Side-chain changes in a minibinder against an archaeal PRC-barrel protein

The target, an archaeal PRC-barrel domain-containing protein: MTTRLSRMYGMNIMTDGGKYLGDAQDFIMDVESGEVSRILIEQLPSSKDDAKRVLREKSVQYKNVKSVEDVIIVTKMGGGPVPQ

The starting binder, 93 residues long: DKITIKELFSFVYNSLKKRFGSKKEKIIVFLKLLPEPGGAVIIIRYNSGKEYFILLKFKPDEIVIEADEGLDVEKHRKMLEEIANKIKEYLSQ

This is the structural model for those sequences.
Amino acid sequence: MTTRLSRMYGMNIMTDGGKYLGDAQDFIMDVESGEVSRILIEQLPSSKDDAKRVLREKSVQYKNVKSVEDVIIVTKMGGGPVPQ
Amino acid sequence: DKITIKELFSFVYNSLKKRFGSKKEKIIVFLKLLPEPGGAVIIIRYNSGKEYFILLKFKPDEIVIEADEGLDVEKHRKMLEEIANKIKEYLSQ
């Protein structure tokens, strides 16, 4: 939980090809490392099934983030399902 | 007096690792704090890719624990309540 997290809230998230994915609304943390694991483009719902759907469909993996300036740029995900 | 986020993460990780982890089957723990109205989402991921989802909801007089059907909440209730109380303490400071 660094100054970087507080700055990322609300930022536009774009692919490196210019596709808008959404705004950063929430963050999932890896508790062992203390690092961000995922950025969510929706707030997590309070129901278990809806929260699991959001984690699968409305998140980007932090490992795919290329840069954080005025917008968050992520690389295109290859091969697998893409969170919306 | 105040709990740091690093102390909270260590407590959550170590508590879950003790119950669900082993040398052969390491776990990764993900956490999302829910400040309003209060709670947390915990995800436990095994090397196999299997995940267990736990939702903690803080109500005025109780802590509600919901989990995937493959995780027996009642068997682990005391430990899960200890985690929930620590999170609640962190969020209220």

The site centers on a target strand, Asp26 to Asp30, and the loop residues Val31 and Glu32 that follow it. The binder's first strand pairs with this stretch through backbone hydrogen bonds, while its first helix covers target Met29 and Val31. The binder's sheet also meets target Leu44 and a helix bearing Lys48, Lys52 and Leu55. All structures and changes in binding described here are predictions, not measurements. Each step modifies the parent sequence, meaning the best design so far.

F53W+L55H in the binder, compared with the parent sequence, is predicted to produce much looser binding. On the binder's third strand, Phe53 lies against target Lys48, Ala51, Lys52 and Leu55, while the binder's own Leu55 grazes target Ser46 and Lys48. The pair enlarges one side chain and makes its neighbor more polar, but the variant has no reliable bound model to show which matters.

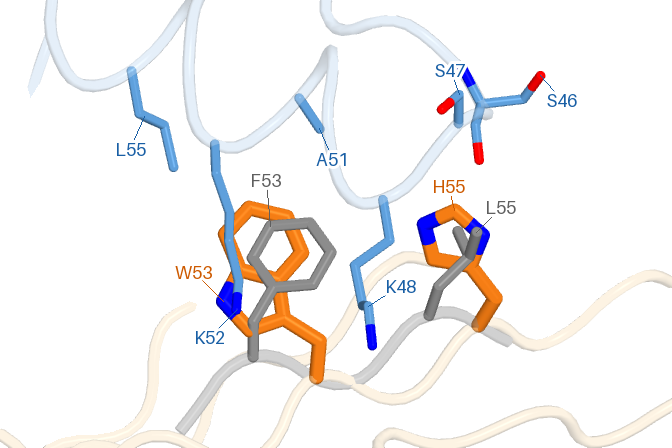
F53W+L55H near target Ser46, Lys48, Lys52 and Leu55, with old side chains in gray, new ones in orange and target residues in blue. Each close-up shows one of several predicted models, with close polar atoms joined by dashes; the description keeps to bonds found in a majority of the models.

The Y13F+K32Y change is predicted to hurt binding badly. Binder Tyr13, on the first helix, hydrogen-bonds to target Glu32, and binder Lys32, on the first strand, forms a salt bridge with target Asp26. The substitutions remove both the hydroxyl and the positive charge. Leaving these acids without partners may be costly, though the variant cannot be placed with confidence.

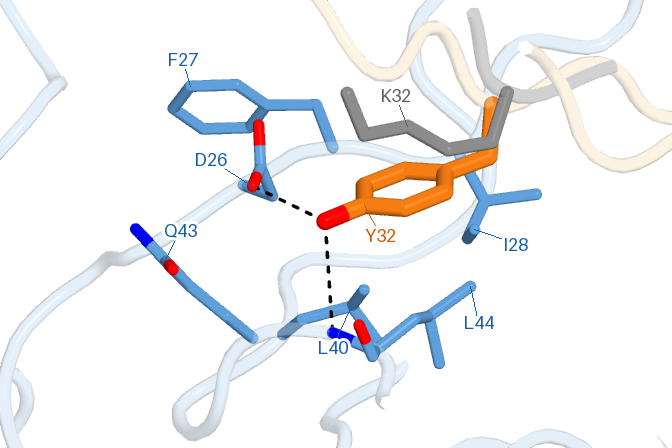
K32Y beside target Asp26, Ile28 and Leu44.

Assessed with I28W+L31Y, the binder is predicted to perform like the parent sequence, which is retained. On the first strand, binder Ile28 only brushes target Asp30, and tryptophan there finds no lasting partner. Binder Tyr31 keeps leucine's backbone bond to target Met29 and its contact with Val31, and adds packing against Met29. Losses elsewhere, including the hydrogen bond from binder Tyr13, may offset that gain.

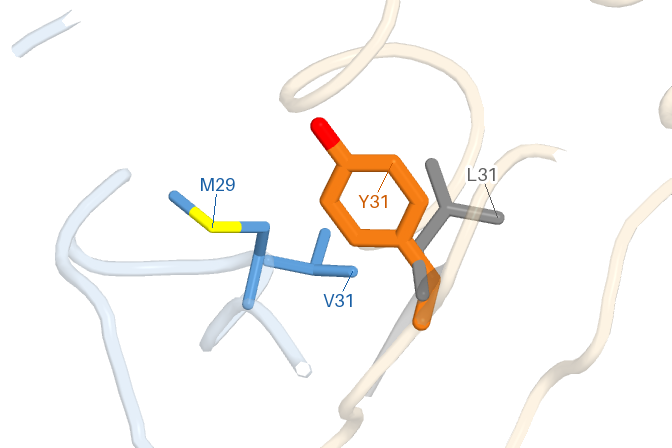
L31Y beside target Met29 and Val31.

I43Y+F53Y produces much looser predicted binding than the parent sequence. Binder Ile43, on the second strand, and Phe53 both rest on target Leu55. Two tyrosines could crowd this nonpolar spot or bury hydroxyls without partners, but no dependable pose emerges to confirm either idea.

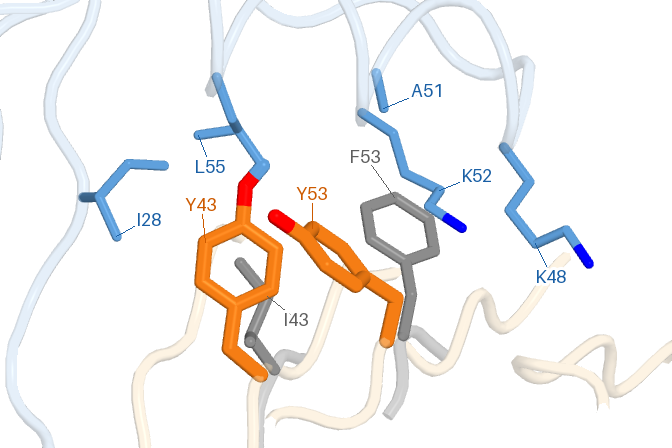
I43Y+F53Y with target Ile28, Lys48, Lys52 and Leu55.

The Y13K change is predicted to help binding and is carried forward. Like the tyrosine, binder Lys13 lies against target Val31 and Glu32, but it replaces the hydrogen bond to Glu32 with a salt bridge. Binder Lys17, a helical turn away, now pairs with the same glutamate. Lysine probably suits this spot because its hydrocarbon stem preserves packing while its tip complements the acid.

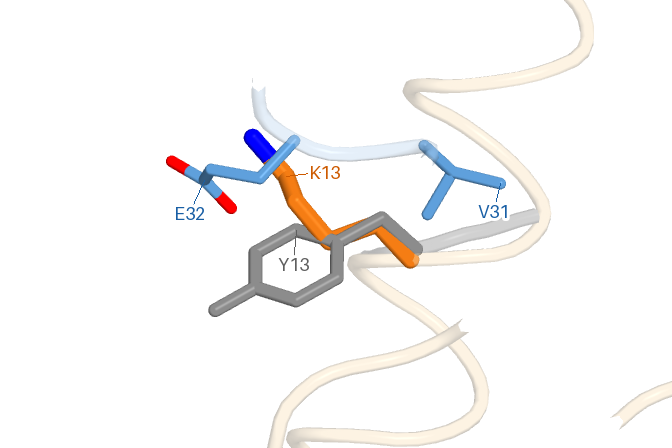
Y13K beside target Val31 and Glu32.

With F30M+I43Y, the binder is predicted to underperform the parent sequence by a wide margin. Binder Phe30, on the first strand, had covered target Met29, Asp30 and Ser37, and binder Ile43 had met target Leu55. The variant has no trustworthy placement. Tyr43 is common to this setback and an earlier one, but exchanging a rigid ring for flexible methionine could also contribute.

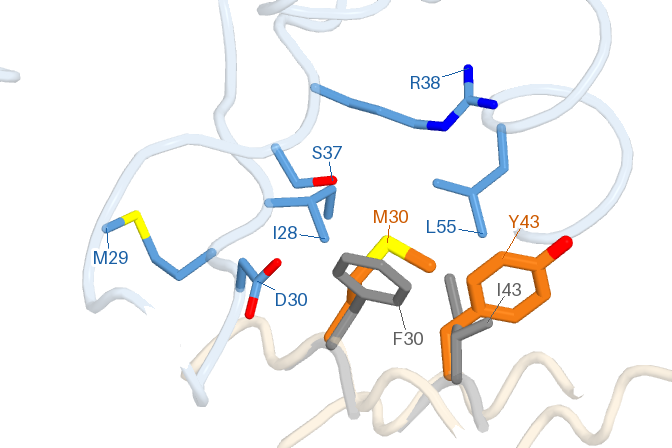
F30M+I43Y with target Met29, Asp30, Ser37 and Leu55.

L31K+K32L, compared with the parent sequence, produces far looser computed binding. It puts a charge where binder Leu31 meets nonpolar target Val31, and removes the salt bridge from binder Lys32 to target Asp26. Burying a lysine is generally expensive, which is a plausible cause, although the new contacts cannot be modelled reliably.

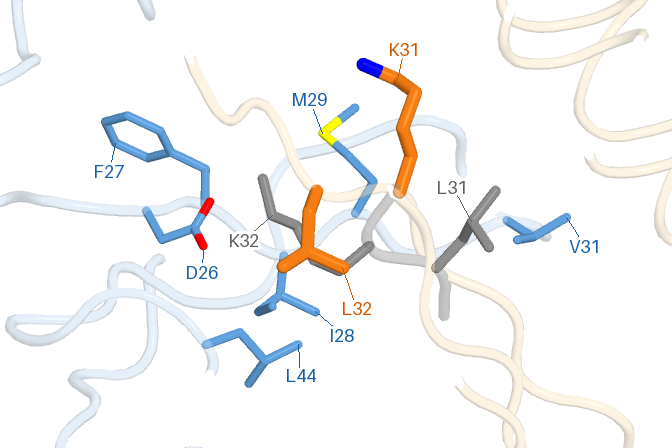
L31K+K32L with target Asp26, Ile28, Met29 and Val31.

The L55R change hurts predicted binding. In the parent sequence, binder Leu55 sits against target Ser47 and Lys48. Arginine instead touches target Ser46 and hydrogen-bonds to the backbone of Pro45. The new bond apparently does not repay the lost packing, and a positive charge near target Lys48 may add to the cost.

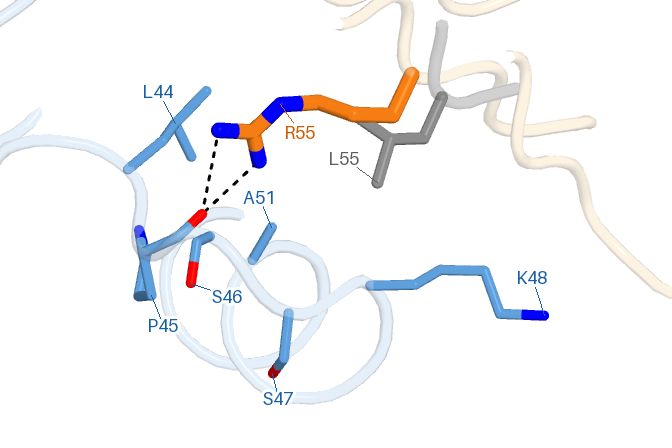
L55R beside target Pro45, Ser46, Ser47 and Lys48.

Assessed with K32L+Y46M, the binder is predicted to outperform the parent sequence, and both substitutions are kept. Binder Leu32 gives up the salt bridge but still touches target Asp26 and Leu44. Binder Leu34 gains contact with target Leu44, and binder Lys57 bonds to the backbone of target Ser46, while binder Val41 and Ile43 lose packing. Position 46, on the binder's second strand, has no persistent target contact before or after. Neither substitution is isolated, but the Asp26 salt bridge looks dispensable, which points suspicion at Lys31 in L31K+K32L.

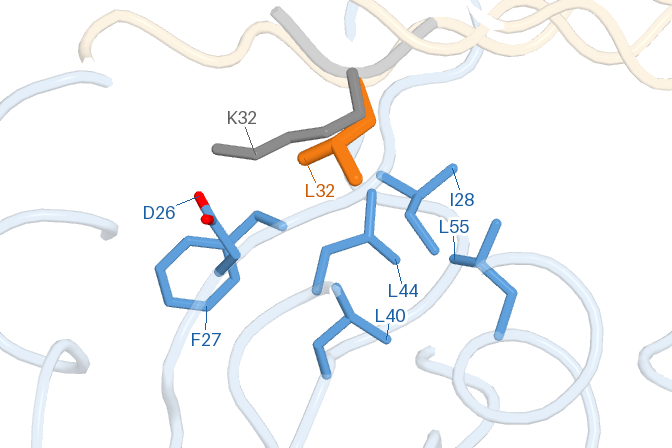
K32L with target Asp26, Ile28 and Leu44.

F9W+R45M is predicted to produce much looser binding than the parent sequence. Binder Phe9, on the first helix, nestles against target Met29, Val31 and Gly34, whereas binder Arg45, on the second strand, has no stable contact at this stage. Tryptophan may be too large for the space at position 9, but without a credible pose or a single substitution this remains a guess.

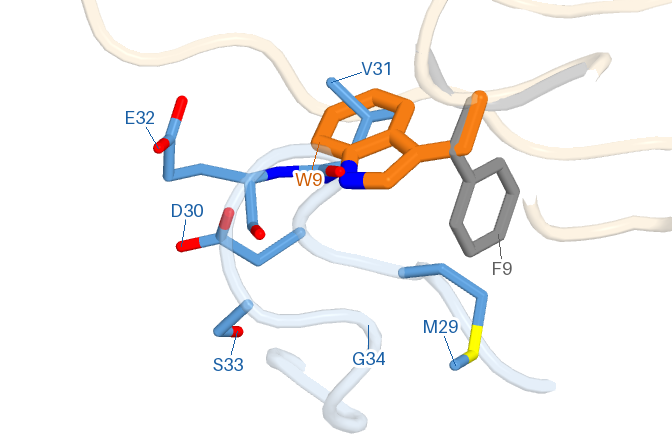
F9W, with the variant laid onto the earlier design's pose, near target Met29, Val31 and Gly34.

The V29A+L34E change is predicted to be about neutral for binding and is not kept. Binder Ala29 retains the backbone bond to target Val31 but loses valine's packing there. In the loop after the first strand, binder Glu34 abandons leucine's contact with target Leu44 and sits near the like-charged target Asp26. Both look unfavorable, but binder Leu32 moves onto target Ile28 and Leu40, which may compensate.

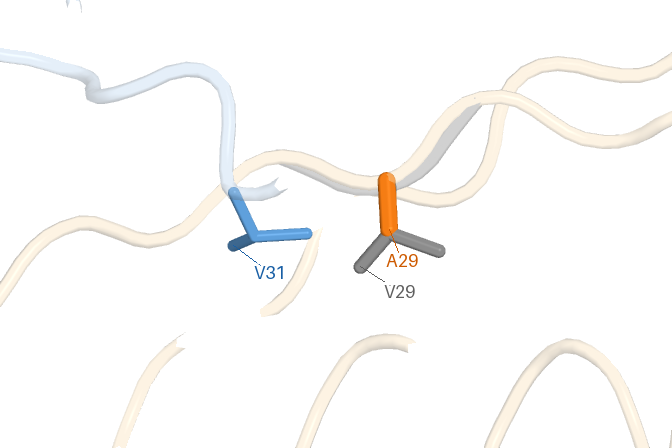
V29A beside target Val31.

With P35G+F53W, the binder is predicted to outperform the parent sequence and takes its place. Binder Pro35 had no regular contact, whereas Gly35 uses its backbone to hydrogen-bond to target Tyr9 and Asp26. Glycine gives this loop flexibility and an amide hydrogen that proline lacks. Binder Trp53 keeps phenylalanine's contacts on the target helix and also reaches target Pro83 and Gln84.

The pose shifts in this step, and the strand pairing slips by one residue: binder Phe30 and Leu32 take over the backbone bonds to target Val31 and Met29 from binder Val29 and Leu31. Trp53 fared very poorly alongside His55, so its value may depend on its surroundings, and the gain here belongs to the pair.

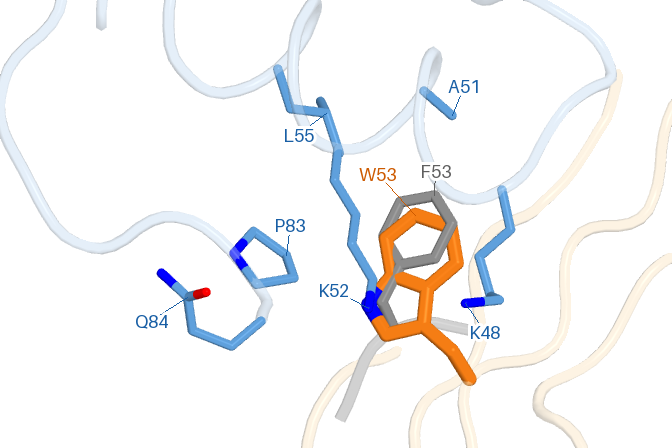
F53W with target Lys48, Lys52, Leu55, Pro83 and Gln84.

F30H+L33H, compared with the parent sequence, produces far looser modelled binding. Binder Phe30 had held target Val31 through both backbone and side chain, and binder Leu33 had covered target Ile28 and Leu44. The binder moves, leaving its His30 hydrogen-bonded to target Asp26 and the Phe27 backbone, and its His33 without a steady partner. The polar rings seem unable to sustain the previous arrangement of the strand.

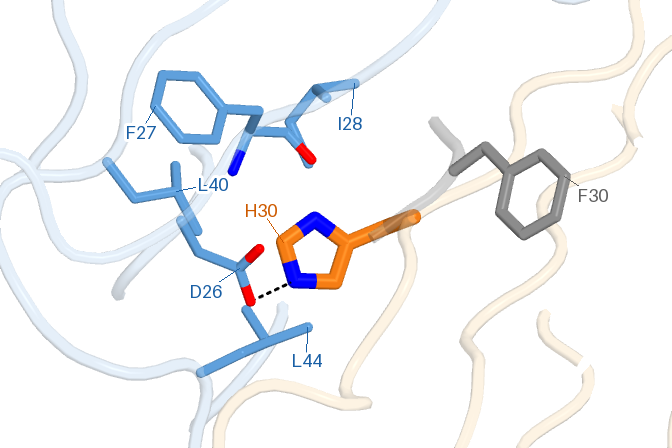
F30H, with the old binder laid onto the new pose, near target Asp26, Phe27, Ile28 and Leu44.

The F9L change is predicted to hurt binding severely. Binder Phe9 touches target Val31 in the parent sequence, and Leu9 reaches Met29 and Gly34 as well. However, the pose shifts, and target Val31 loses both its backbone bond to binder Phe30 and its packing with binder Ile5. The phenyl ring may help hold the strands in alignment, a role that broader local contact does not replace.

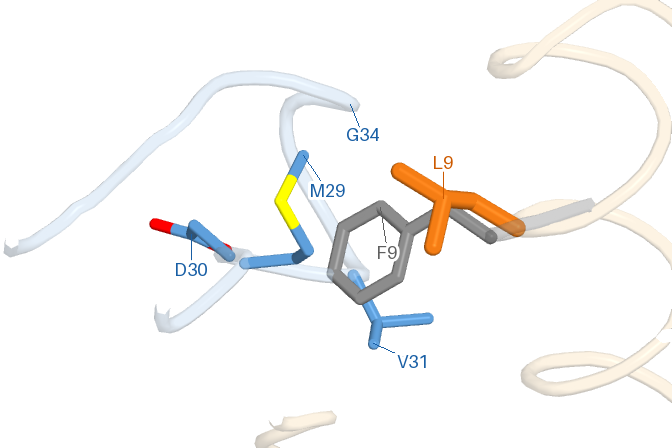
F9L, with the old binder laid onto the new pose, near target Met29, Val31 and Gly34.

Assessed with V41I+I43V, the binder is predicted to outperform the parent sequence, and the pair is carried forward. These side chains are neighbors on one face of the binder's second strand. Val41 only skimmed target Leu44, while the longer Ile41 settles against target Leu44 and Leu55. The shorter Val43 draws back from target Pro83. Moving this small amount of bulk probably fills the nonpolar patch better, though the individual contributions are unknown.

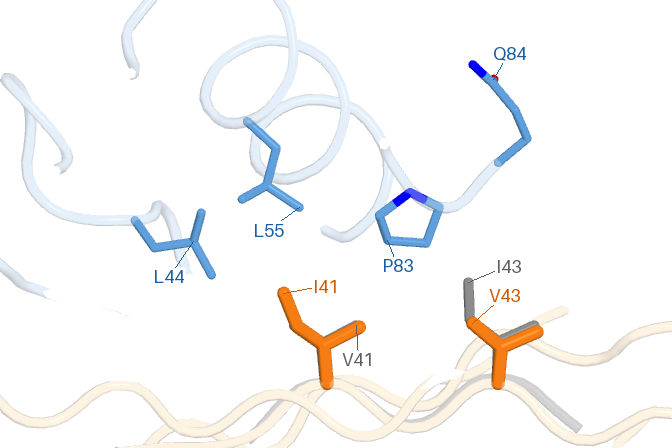
V41I+I43V with target Leu44, Leu55, Pro83 and Gln84.

L31Y+W53F produces predicted binding roughly equivalent to that of the parent sequence, which stays in place. Binder Tyr31 meets target Ile28, Asp30 and Pro83, just as leucine did. Binder Phe53 keeps target Lys48, Lys52 and Pro83 but lets go of Leu55 and Gln84. Gains elsewhere, including a backbone hydrogen bond from binder Leu34 to target Asp26, may balance the smaller ring.

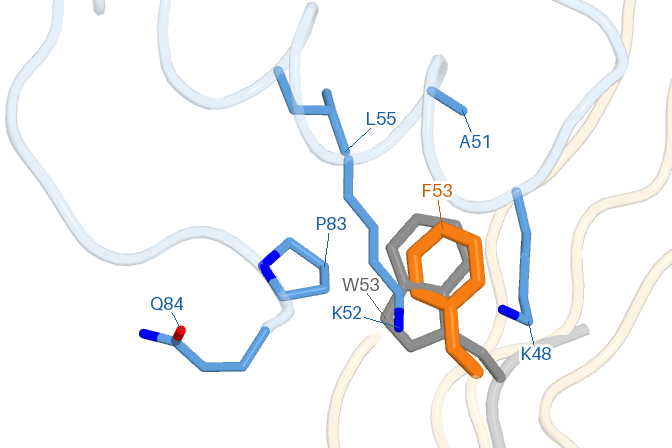
W53F with target Lys48, Lys52, Leu55, Pro83 and Gln84.

The F30Y+L32A change is predicted to hurt binding greatly. Both binder positions pair with the target backbone, and their side chains together cover target Met29 and Val31. Alanine removes much of that cover and tyrosine adds a polar group beside it. Either could unsettle the pairing, but no convincing bound structure is available to tell.

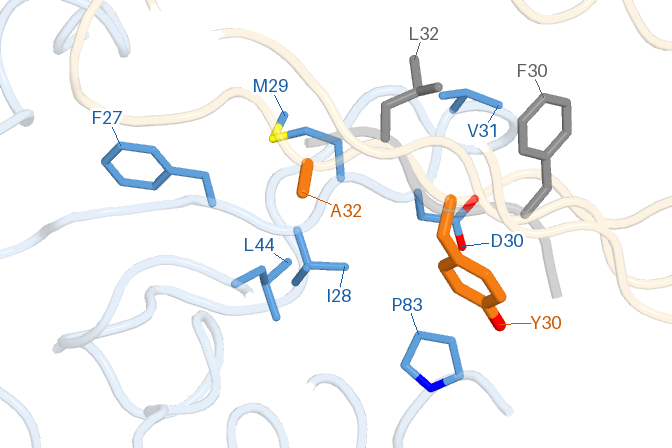
F30Y+L32A with target Ile28, Met29, Asp30 and Val31.

The best design overall carries Y13K+K32L+P35G+V41I+I43V+Y46M+F53W. It is predicted to bind far better than the starting binder, and its interface is modelled with confidence.

Its sequence: DKITIKELFSFVKNSLKKRFGSKKEKIIVFLLLLGEPGGAIIVIRMNSGKEYWILLKFKPDEIVIEADEGLDVEKHRKMLEEIANKIKEYLSQ

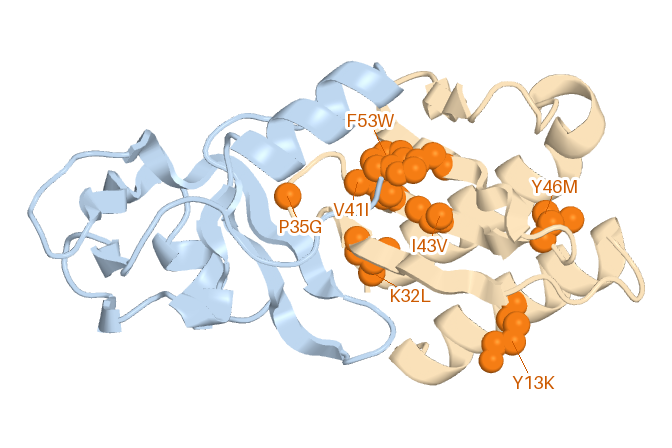
The whole final complex, with the target in pale blue, the binder in pale orange and side chains that differ from the start as orange spheres.

The predictions favor a binder that extends the target's sheet and covers the junction with nonpolar side chains. Binder Phe30, Leu32 and Leu34 pair with and pack against target Val31, Met29 and Phe27, respectively, and Gly35 follows with backbone bonds to target Tyr9 and Asp26. Phenylalanine is preferred at binder position 9, over target Val31. Aliphatic residues at binder positions 33 and 41 suit the patch of target Ile28, Leu44 and Leu55. Tryptophan or phenylalanine at binder position 53 lies on the target helix, where binder Asp68 complements target Lys48. Binder position 31 accepts leucine or tyrosine. Lysine at binder position 13 helps in the earlier pose, although its salt bridge is absent from the final interface.

The predictions disfavor leucine at binder position 9 and arginine at 55, each tested alone. On the weaker evidence of paired substitutions, they also argue against tryptophan at 9, replacing Phe30, lysine at 31, alanine at 32, histidine at 33 or 55, and tyrosine at 43.